Interviewer: A loop glycine, with arginines nearby on both sides, marks this site on rice Glutaredoxin-C15. The binder is an antibody Fv, numbered sequentially along each chain.

The target is: MERVAKLSTEKAVVIFTASNCPMCHTVVSLFSDLGVGAAVHELDRDPLHGRDMERDLARRLGRSPPVPAVFIAGKLVGSTDRVMSLHLAGKLVPMLKAAGAIWL

The starting design is: VH: EVQLVQSGAEVKKPGASVKVSCKASGYTLTHFFIHWVRQAPGQGLEWIGYINPFDGDTTYRRKFQGRVTMTADTSTSTVYMELSSLRSEDTAVYYCARILDGVLSLAYWGQGTLVTVSS VL: DVQVTQSPSSLSASVGDRVTITCRSSQSSPKNKPQDYLSWYLHKPGKAPQLLIYEASNRASGVPDRFSGSGSGTDFTLTISSLQPEDFATYYCQQDDKGRVTFGQGTKVEIK

Folding the sequences together gives this model.
Amino acid sequence: MERVAKLSTEKAVVIFTASNCPMCHTVVSLFSDLGVGAAVHELDRDPLHGRDMERDLARRLGRSPPVPAVFIAGKLVGSTDRVMSLHLAGKLVPMLKAAGAIWL
Amino acid sequence: EVQLVQSGAEVKKPGASVKVSCKASGYTLTHFFIHWVRQAPGQGLEWIGYINPFDGDTTYRRKFQGRVTMTADTSTSTVYMELSSLRSEDTAVYYCARILDGVLSLAYWGQGTLVTVSS
Amino acid sequence: DVQVTQSPSSLSASVGDRVTITCRSSQSSPKNKPQDYLSWYLHKPGKAPQLLIYEASNRASGVPDRFSGSGSGTDFTLTISSLQPEDFATYYCQQDDKGRVTFGQGTKVEIK
């Protein structure tokens, strides 16, 4: 029923994306560069659930398109601009440490 | 600069309908939900619902279910809220609002549209 | 449905006073979300509501630092450290649950 809710707690970092989304690649690369093993779910490559998840994510974010959508420790952090803003403010890495996604 | 500009005040009789417009500028309409909120005289703020202009997805507060319809016209960057079967308690100032990017707080508000329902 | 209750419903205060307004959510949301969706607004007659605080504690752009928000879980507080003449207004908290918005009933701050 709540597939986004189930998948969003799968790993410390879970990212919902679309295959033709340049900002999705940017955000995934950021987490990879920080050493995070994120779960990545491409909505447009899930014919059974992708549309329902896209609508659910849009409702949670108040916007469209809803990708990239980033969850840390099961909590929706936001999309590209929010993630980048948190990183530039020095807040993203502490969140990742608290979630057990990275070790320093 | 993000702006939401609403249509002018309306006077209606009970049982009629009203359609309020909200024209968005300074951003692409389909990127953000538009919420509608009203305030009746002497009352607090009351959320009516939202529309996602991208795909027309709507959610309405239960008390308005069946009486409210929200639509979007992307070619004019305008959303509409229609409230039918008007009653005197629907007299209120109606606002459209948009979230602050990246959070779910309503940062951008239209100027408000007074709808008066009287016999 | 989520209910949010503000306290007090009204208060009288003088310029320079410290004012505290509380908001309590009736729904015990899963711990992962309540504070992300709590906002505070200022509303004066004849004007659109103005966002003051988002995500419980962040001031919106242009909001003076005398306004602060705190709290988590189900209990939240808006504090005005030194009330100014322009702060006499009605204040609302607001919670969001997957796009569904709920406002508190409002707190009217009046001149003493």
């Amino acid at each position: 029923m709540e597939r986004v809710a189930k998948l969003s707690t799968e790993k410390a970092v879970v990212i919902f994306t679309a295959s033709n989304c340049p900002m999705c690649h940017t955000v995934v690369s950021l987490f990879s560069d920080l050493g995070v093993g994120a779960a990545v779910h491409e909505l447009d490559r899930d014919p059974l659930h992708g549309r329902d998840m896209e609508r659910d994510l849009a409702r949670r974010l108040g916007r469209s398109p809803p990708v990239p959508a980033v969850f840390i420790a099961g909590k929706l952090v936001g999309s590209t601009d929010r993630v980048m803003s948190l990183h530039l403010a020095g807040k993203l890495v502490p969140m990742l440490k608290a979630a057990g996604a990275i070790w320093l | 600069e993000v702006q939401l500009v609403q249509s002018g005040a309306e006077v209606k009789k009970p049982g009629a309908s009203v359609k309020v417009s909200c024209k968005a500028s300074g951003y692409t309409l389909t990127h953000f939900f538009i919420h509608w909120v009203r305030q009746a005289p002497g009352q607090g703020l009351e959320w009516i619902g939202y529309i996602n202009p991208f795909d027309g997805d709507t959610t309405y507060r239960r008390k308005f279910q069946g009486r409210v319809t929200m639509t979007a016209d992307t070619s004019t960057s305008t959303v509409y809220m229609e409230l039918s079967s008007l009653r005197s308690e629907d007299t209120a100032v109606y606002y459209c609002a948009r979230i602050l990017d990246g959070v779910l707080s309503l940062a951008y508000w239209g100027q408000g549209t007074l709808v008066t329902v009287s016999s | 449905d989520v209910q949010v209750t503000q306290s007090p419903s009204s208060l009288s205060a003088s310029v320079g006073d410290r004012v505290t307004i509380t908001c309590r959510s009736s729904q015990s949301s899963p711990k992962n979300k309540p504070q992300d969706y709590l906002s505070w607004y200022l509303h004066k007659p004849g004007k659109a509501p103005q966002l003051l605080i988002y995500e419980a504690s962040n001031r919106a752009s242009g909001v003076p630092d005398r306004f602060s928000g705190s709290g988590s879980g189900t209990d939240f507080t808006l504090t005005i450290s030194s009330l100014q003449p322009e702060d006499f207004a009605t204040y609302y908290c607001q919670q969001d649950d997957k796009g569904r918005v709920t406002f508190g009933q409002g707190t009217k701050v009046e001149i003493k």

How should we read the comparisons?

Designer: The structures and the changes in binding are all computed, and none is measured.

Interviewer: The first candidate changes light-chain proline 30 to serine. The proline has no lasting target contact. What happens?

Designer: It is predicted to be tolerated, without gain, so the start remains the running best. Serine finds no steady partner either.

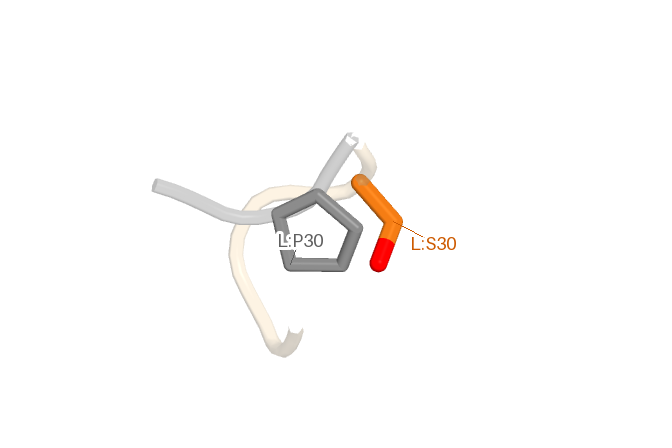
Light-chain proline 30 to serine, old side chain gray and new orange; target residues, blue in close-ups, are too distant to appear. These views use one predicted model apiece and draw its polar contacts as dashes; only those that persist from model to model count as bonds in the text.

Interviewer: What about heavy-chain phenylalanine 54 to tyrosine with aspartate 57 to glutamate? The ring rests on target Ser64, and the aspartate forms salt bridges with target Arg55 and Arg59.

Designer: That is a poorer predicted binder. Both positions keep their partners, so their contacts don't explain the loss.

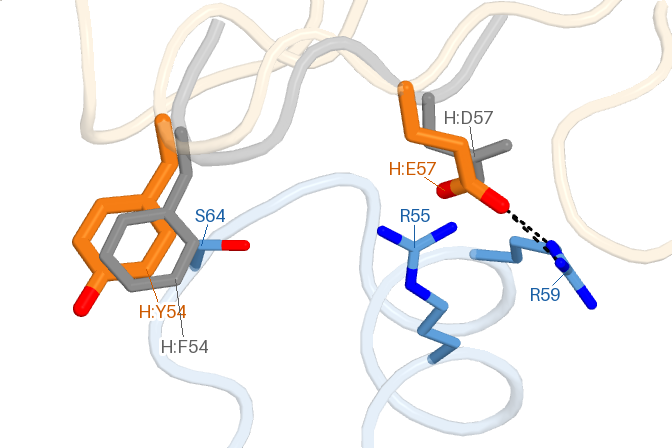
Heavy-chain phenylalanine 54 to tyrosine and aspartate 57 to glutamate, with target Arg55, Arg59 and Ser64.

Interviewer: And heavy-chain histidine 31 to arginine with light-chain lysine 33 to tyrosine? The histidine shares a backbone hydrogen bond with target Ser64, while the lysine lies near target Arg60.

Designer: The pair is predicted to be advantageous and becomes the running best. Arginine keeps the bond, though close to target Arg63, and tyrosine grazes target Arg60, Lys75 and Leu76. Removing the lysine may ease repulsion, but neither replacement is isolated.

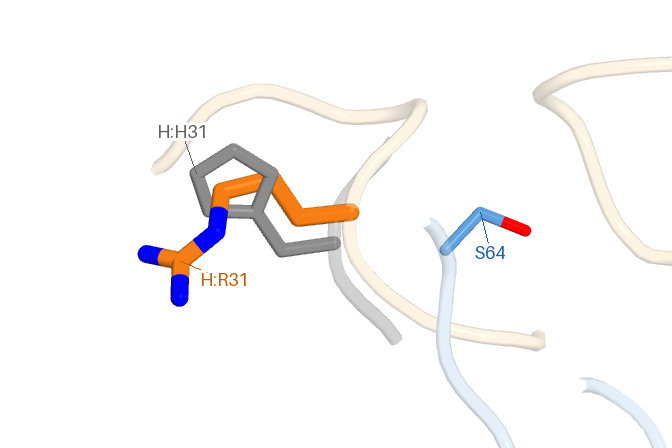
Heavy-chain histidine 31 to arginine, with target Ser64.

Interviewer: Next come heavy-chain glycine 102 to glutamate, light-chain glutamine 35 to tyrosine and light-chain lysine 98 to serine. The glycine skims target Arg82, the glutamine has no steady partner, and the lysine presses against target Arg60.

Designer: This is a better predicted binder, and all three carry forward. Glutamate forms a salt bridge with target Arg63 and a backbone hydrogen bond to Arg82, despite lying against the acidic Asp81. Tyrosine rests on target Arg82, and serine removes a positive charge beside Arg60. Together they probably suit this arginine-rich surface better.

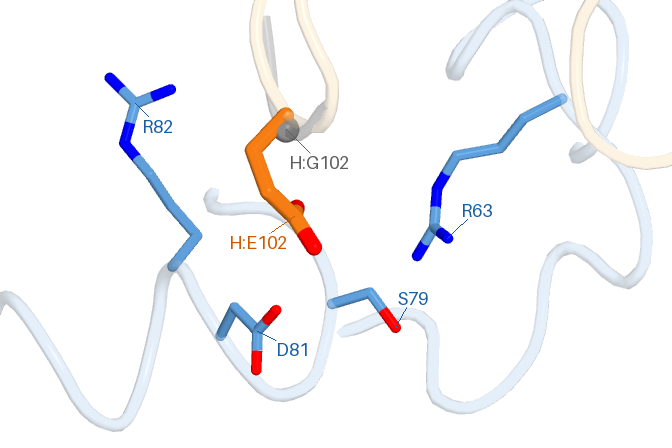
Heavy-chain glycine 102 to glutamate, with target Arg63, Asp81 and Arg82.

Interviewer: How does heavy-chain phenylalanine 54 to tyrosine fare alone, at the contact with target Ser64?

Designer: Predicted binding is about unchanged. The ring still covers Ser64, which suggests that glutamate 57 is the liability in the earlier pair, although the background differs.

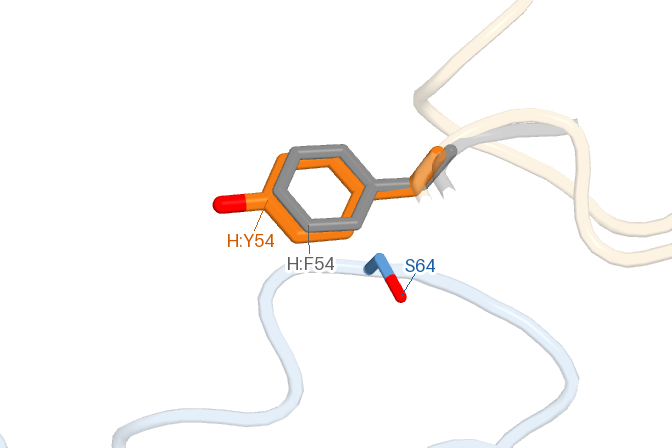
Heavy-chain phenylalanine 54 to tyrosine, with target Ser64.

Interviewer: Take heavy-chain phenylalanine 33 to asparagine with light-chain tyrosine 35 to phenylalanine. The heavy-chain ring spans target Ala58, Arg59, Gly62 and Arg63, and the tyrosine meets target Arg82.

Designer: The combination is predicted to be damaging. Asparagine holds only Gly62, while the new light-chain ring touches target Val77, Arg82 and Leu86. Losing broad aromatic cover where the target helix gives way to a loop is a plausible cause.

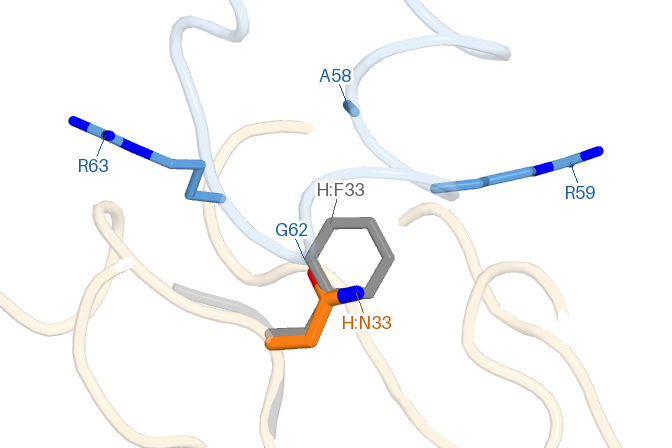
Heavy-chain phenylalanine 33 to asparagine, with target Ala58, Arg59, Gly62 and Arg63.

Interviewer: What of heavy-chain aspartate 55 to threonine with leucine 104 to tryptophan? The aspartate pairs with target Arg55, and the leucine sits against target Leu61.

Designer: They make a far poorer predicted binder. Threonine touches Arg55 without a salt bridge, tryptophan meets target Gly62 instead of Leu61, and heavy-chain Asp57 loses its bridge to target Arg59. Lost charge pairing, added bulk or both could be responsible.

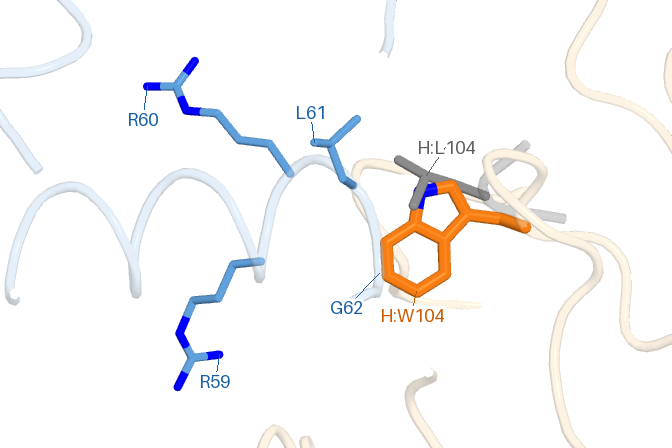
Heavy-chain leucine 104 to tryptophan, with target Arg59 through Gly62.

Interviewer: And heavy-chain isoleucine 99 to aspartate, where isoleucine lies on target Gly62?

Designer: It is predicted to be damaging. Aspartate scarcely reaches the glycine, and heavy-chain Glu102 loses its bridge to target Arg63. Glycine leaves the backbone exposed, and a nonpolar side chain probably covers it better than a short acid.

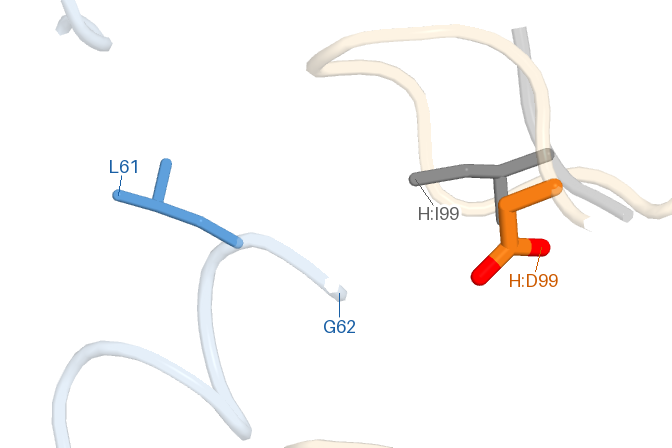
Heavy-chain isoleucine 99 to aspartate, with target Leu61 and Gly62.

Interviewer: Consider heavy-chain glutamate 102 to arginine. The glutamate bridges to target Arg63 and touches Asp81 and Arg82.

Designer: A poorer predicted binder results. Arginine keeps the latter two contacts and hydrogen-bonds to target Ser85, but the bridge goes. Positive charge is probably unwelcome among the target's arginines.

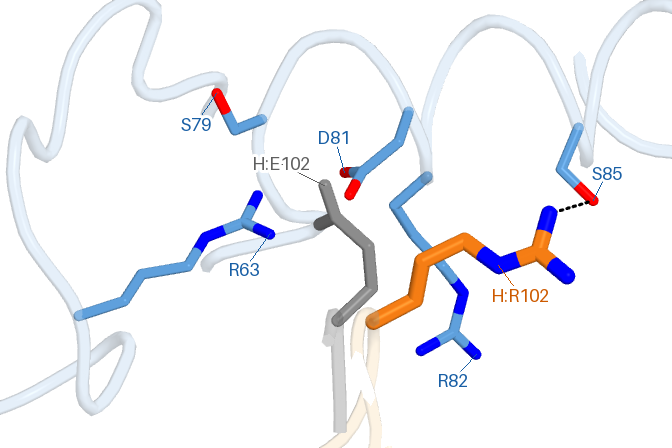
Heavy-chain glutamate 102 to arginine, with target Arg63, Asp81, Arg82 and Ser85.

Interviewer: What about light-chain asparagine 32 to lysine? Its backbone bonds to that of target Leu76.

Designer: The replacement is predicted to be tolerated, but isn't kept. Lysine touches Leu76 and bonds to the backbone of target Arg60, perhaps offsetting contacts that its light-chain neighbors lose.

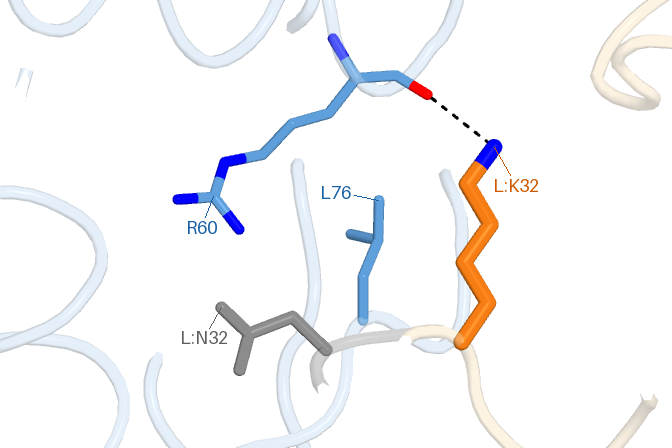
Light-chain asparagine 32 to lysine, with target Arg60 and Leu76, the old binder overlaid on the new pose.

Interviewer: And light-chain tyrosine 35 to phenylalanine by itself, where the ring lies against target Arg82?

Designer: Predicted binding stays level, although phenylalanine also reaches target Val77, Leu86 and Met95. The hydroxyl seems dispensable, which points to heavy-chain asparagine 33 as the trouble in the earlier pairing.

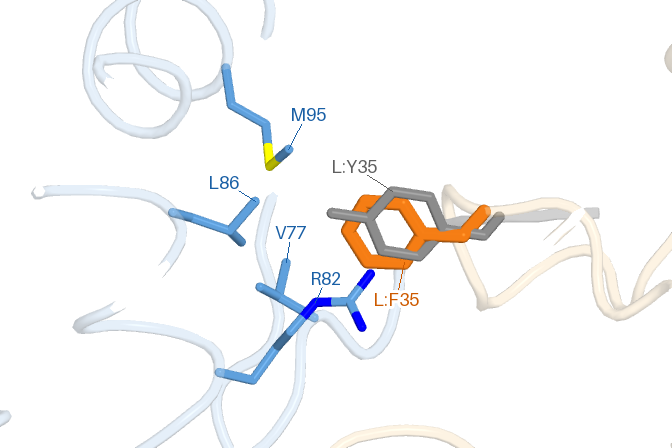
Light-chain tyrosine 35 to phenylalanine, with target Val77, Arg82, Leu86 and Met95.

Interviewer: How about heavy-chain aspartate 57 to glutamine, at the bridges to target Arg55 and Arg59?

Designer: This candidate is a poorer predicted binder. Glutamine leans on Arg59 but forms neither salt bridge, so the charge appears useful in this background.

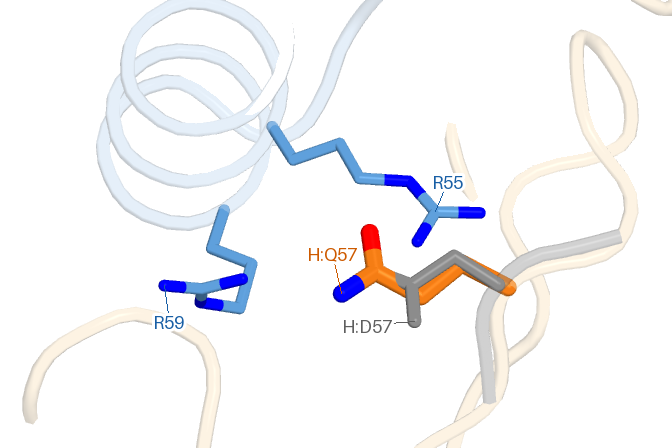
Heavy-chain aspartate 57 to glutamine, with target Arg55 and Arg59.

Interviewer: Light-chain proline 30 to serine comes up on the current running best. The proline still has no steady contact.

Designer: Here it is predicted to be advantageous, and it is kept. The serine backbone bonds to target Lys75, while light-chain Tyr35 and Tyr37 gain hydrogen bonds to target Val77 and Arg82, respectively. Releasing proline's constraint may help only once the surrounding loop has changed.

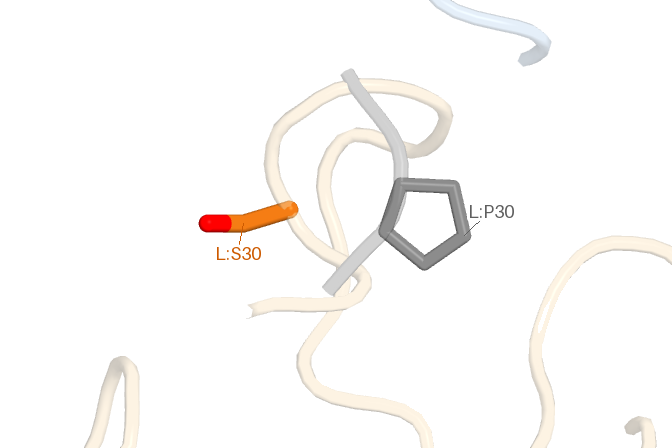
Light-chain proline 30 to serine, the old binder overlaid on the new pose, with no target residue near enough to draw.

Interviewer: Take heavy-chain arginine 31 to asparagine with aspartate 57 to glutamine. The arginine bonds through its backbone to target Ser64, near Arg63, and the aspartate bridges target Arg55 and Arg59.

Designer: Together they are predicted to be tolerated, and the running best stands. Asparagine keeps the backbone bond, while glutamine only brushes Arg55. Reduced repulsion from Arg63 might balance the lost bridges.

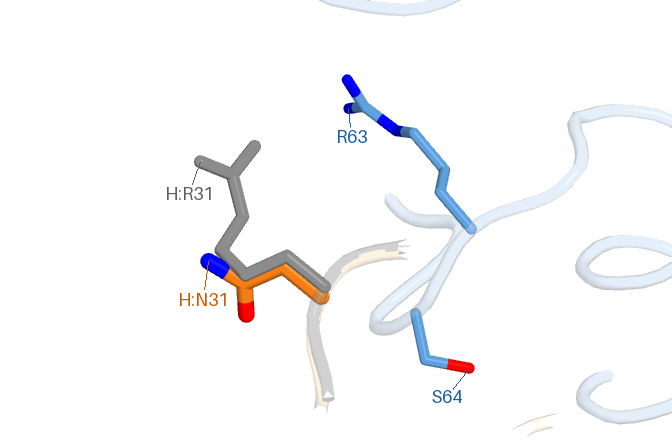
Heavy-chain arginine 31 to asparagine, with target Arg63 and Ser64.

Interviewer: What of light-chain proline 34 to alanine with glutamate 55 to tyrosine? The proline lies against target Lys75 and Val77, and the glutamate pairs with target Arg82.

Designer: That is predicted to be damaging. Alanine keeps Val77 and gains a backbone bond to target Leu76, but tyrosine hardly reaches Arg82. The missing salt bridge or the lost proline packing could explain it.

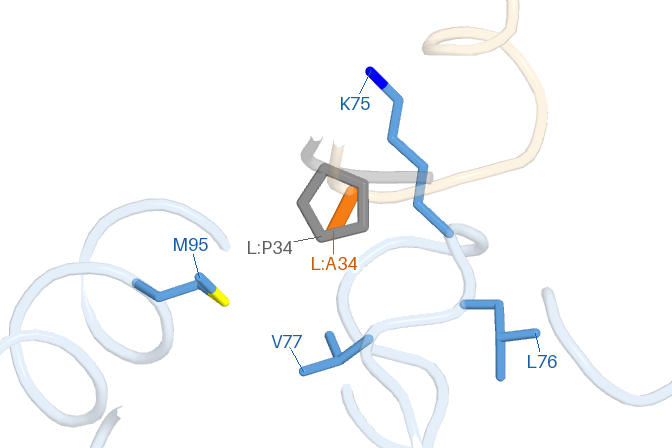
Light-chain proline 34 to alanine, with target Lys75, Leu76 and Val77.

Interviewer: And light-chain tyrosine 37 to threonine? The tyrosine hydrogen-bonds to target Arg82.

Designer: It gives a slightly better predicted binder, the new running best. Threonine has no lasting target partner, so the contacts leave the gain unexplained.

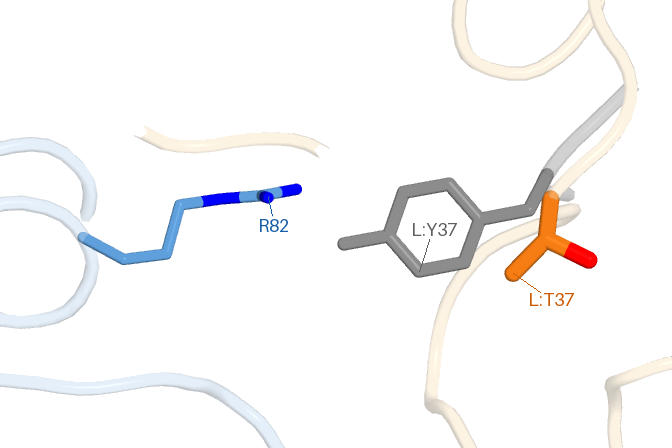
Light-chain tyrosine 37 to threonine, with target Arg82.

Interviewer: Consider heavy-chain glutamate 102 to aspartate. The glutamate now touches target Asp81, with a backbone bond to Arg82.

Designer: The shorter acid is predicted to be tolerated, without displacing the running best. It preserves the charge and the backbone bond, which may be enough.

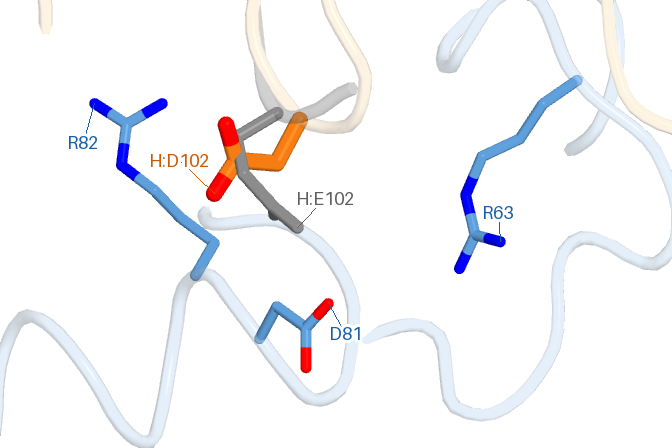
Heavy-chain glutamate 102 to aspartate, with target Arg63, Asp81 and Arg82.

Interviewer: What about heavy-chain arginine 31 to tryptophan, at the bond to target Ser64 beside Arg63?

Designer: Predicted binding hardly moves, and arginine stays. The backbone bond survives with every residue tried here, probably explaining the tolerance.

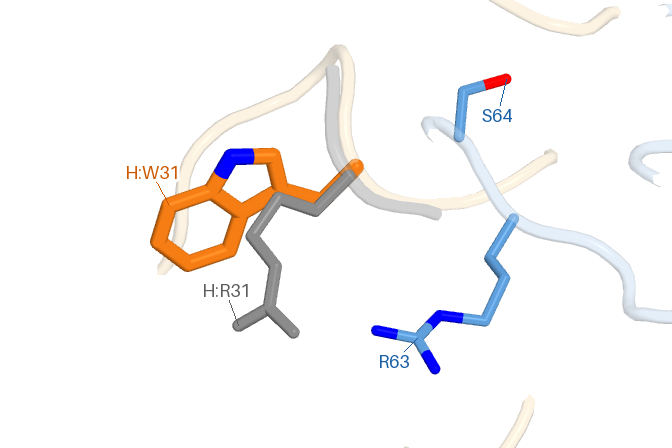
Heavy-chain arginine 31 to tryptophan, with target Arg63 and Ser64.

Interviewer: And heavy-chain leucine 104 to tryptophan, with light-chain tyrosine 35 to glutamate and glycine 99 to glutamine? The old residues touch target Leu61, Arg82 and, faintly, Arg59, respectively.

Designer: The set is predicted to be severely damaging. Tryptophan meets target Gly62 and the Arg60 backbone, glutamate pairs with target Lys75, and glutamine rests on target Arg59. Light-chain Ser30 and Asn32 lose their backbone bonds. Both large losses share tryptophan 104, making its bulk a suspect, though it is never tried alone.

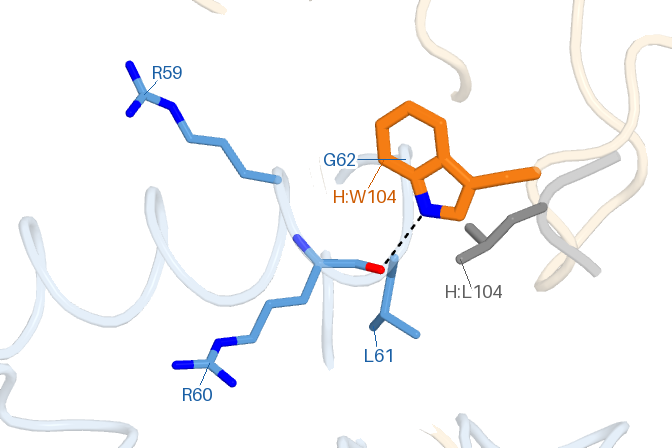
Heavy-chain leucine 104 to tryptophan, with target Arg59 through Gly62.

Interviewer: Which design is best overall?

Designer: It carries heavy-chain Arg31 and Glu102 with light-chain Ser30, Tyr33, Tyr35, Thr37 and Ser98. It is a far better predicted binder than the start, with a confidently modelled interface.

Its sequence is: VH: EVQLVQSGAEVKKPGASVKVSCKASGYTLTRFFIHWVRQAPGQGLEWIGYINPFDGDTTYRRKFQGRVTMTADTSTSTVYMELSSLRSEDTAVYYCARILDEVLSLAYWGQGTLVTVSS VL: DVQVTQSPSSLSASVGDRVTITCRSSQSSSKNYPYDTLSWYLHKPGKAPQLLIYEASNRASGVPDRFSGSGSGTDFTLTISSLQPEDFATYYCQQDDSGRVTFGQGTKVEIK

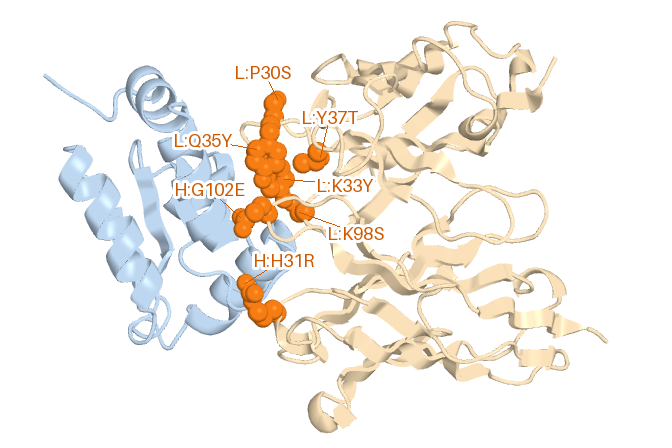
The final complex, target pale blue and binder pale orange, with side chains that differ from the start as orange spheres.

Interviewer: What does this target want from a binder?

Designer: The predictions favor nonpolar cover around target Leu61 and Gly62, supplied by heavy-chain Phe33, Ile99 and probably Leu104. They favor acids near the target's arginines: either acid at heavy-chain 102, aspartate at heavy-chain 57 and, less certainly, heavy-chain Asp55 and light-chain Glu55. On the light chain, they favor a ring at 35 against target Arg82, and backbone bonds from 30 and 32 to the target strand at Lys75 and Leu76.

They argue against positive charge at heavy-chain 102, a short polar side chain at heavy-chain 33 or 99, and probably tryptophan at heavy-chain 104. Lysines at light-chain 33 and 98, beside target Arg60, also look worth avoiding, though that evidence comes only from combined replacements.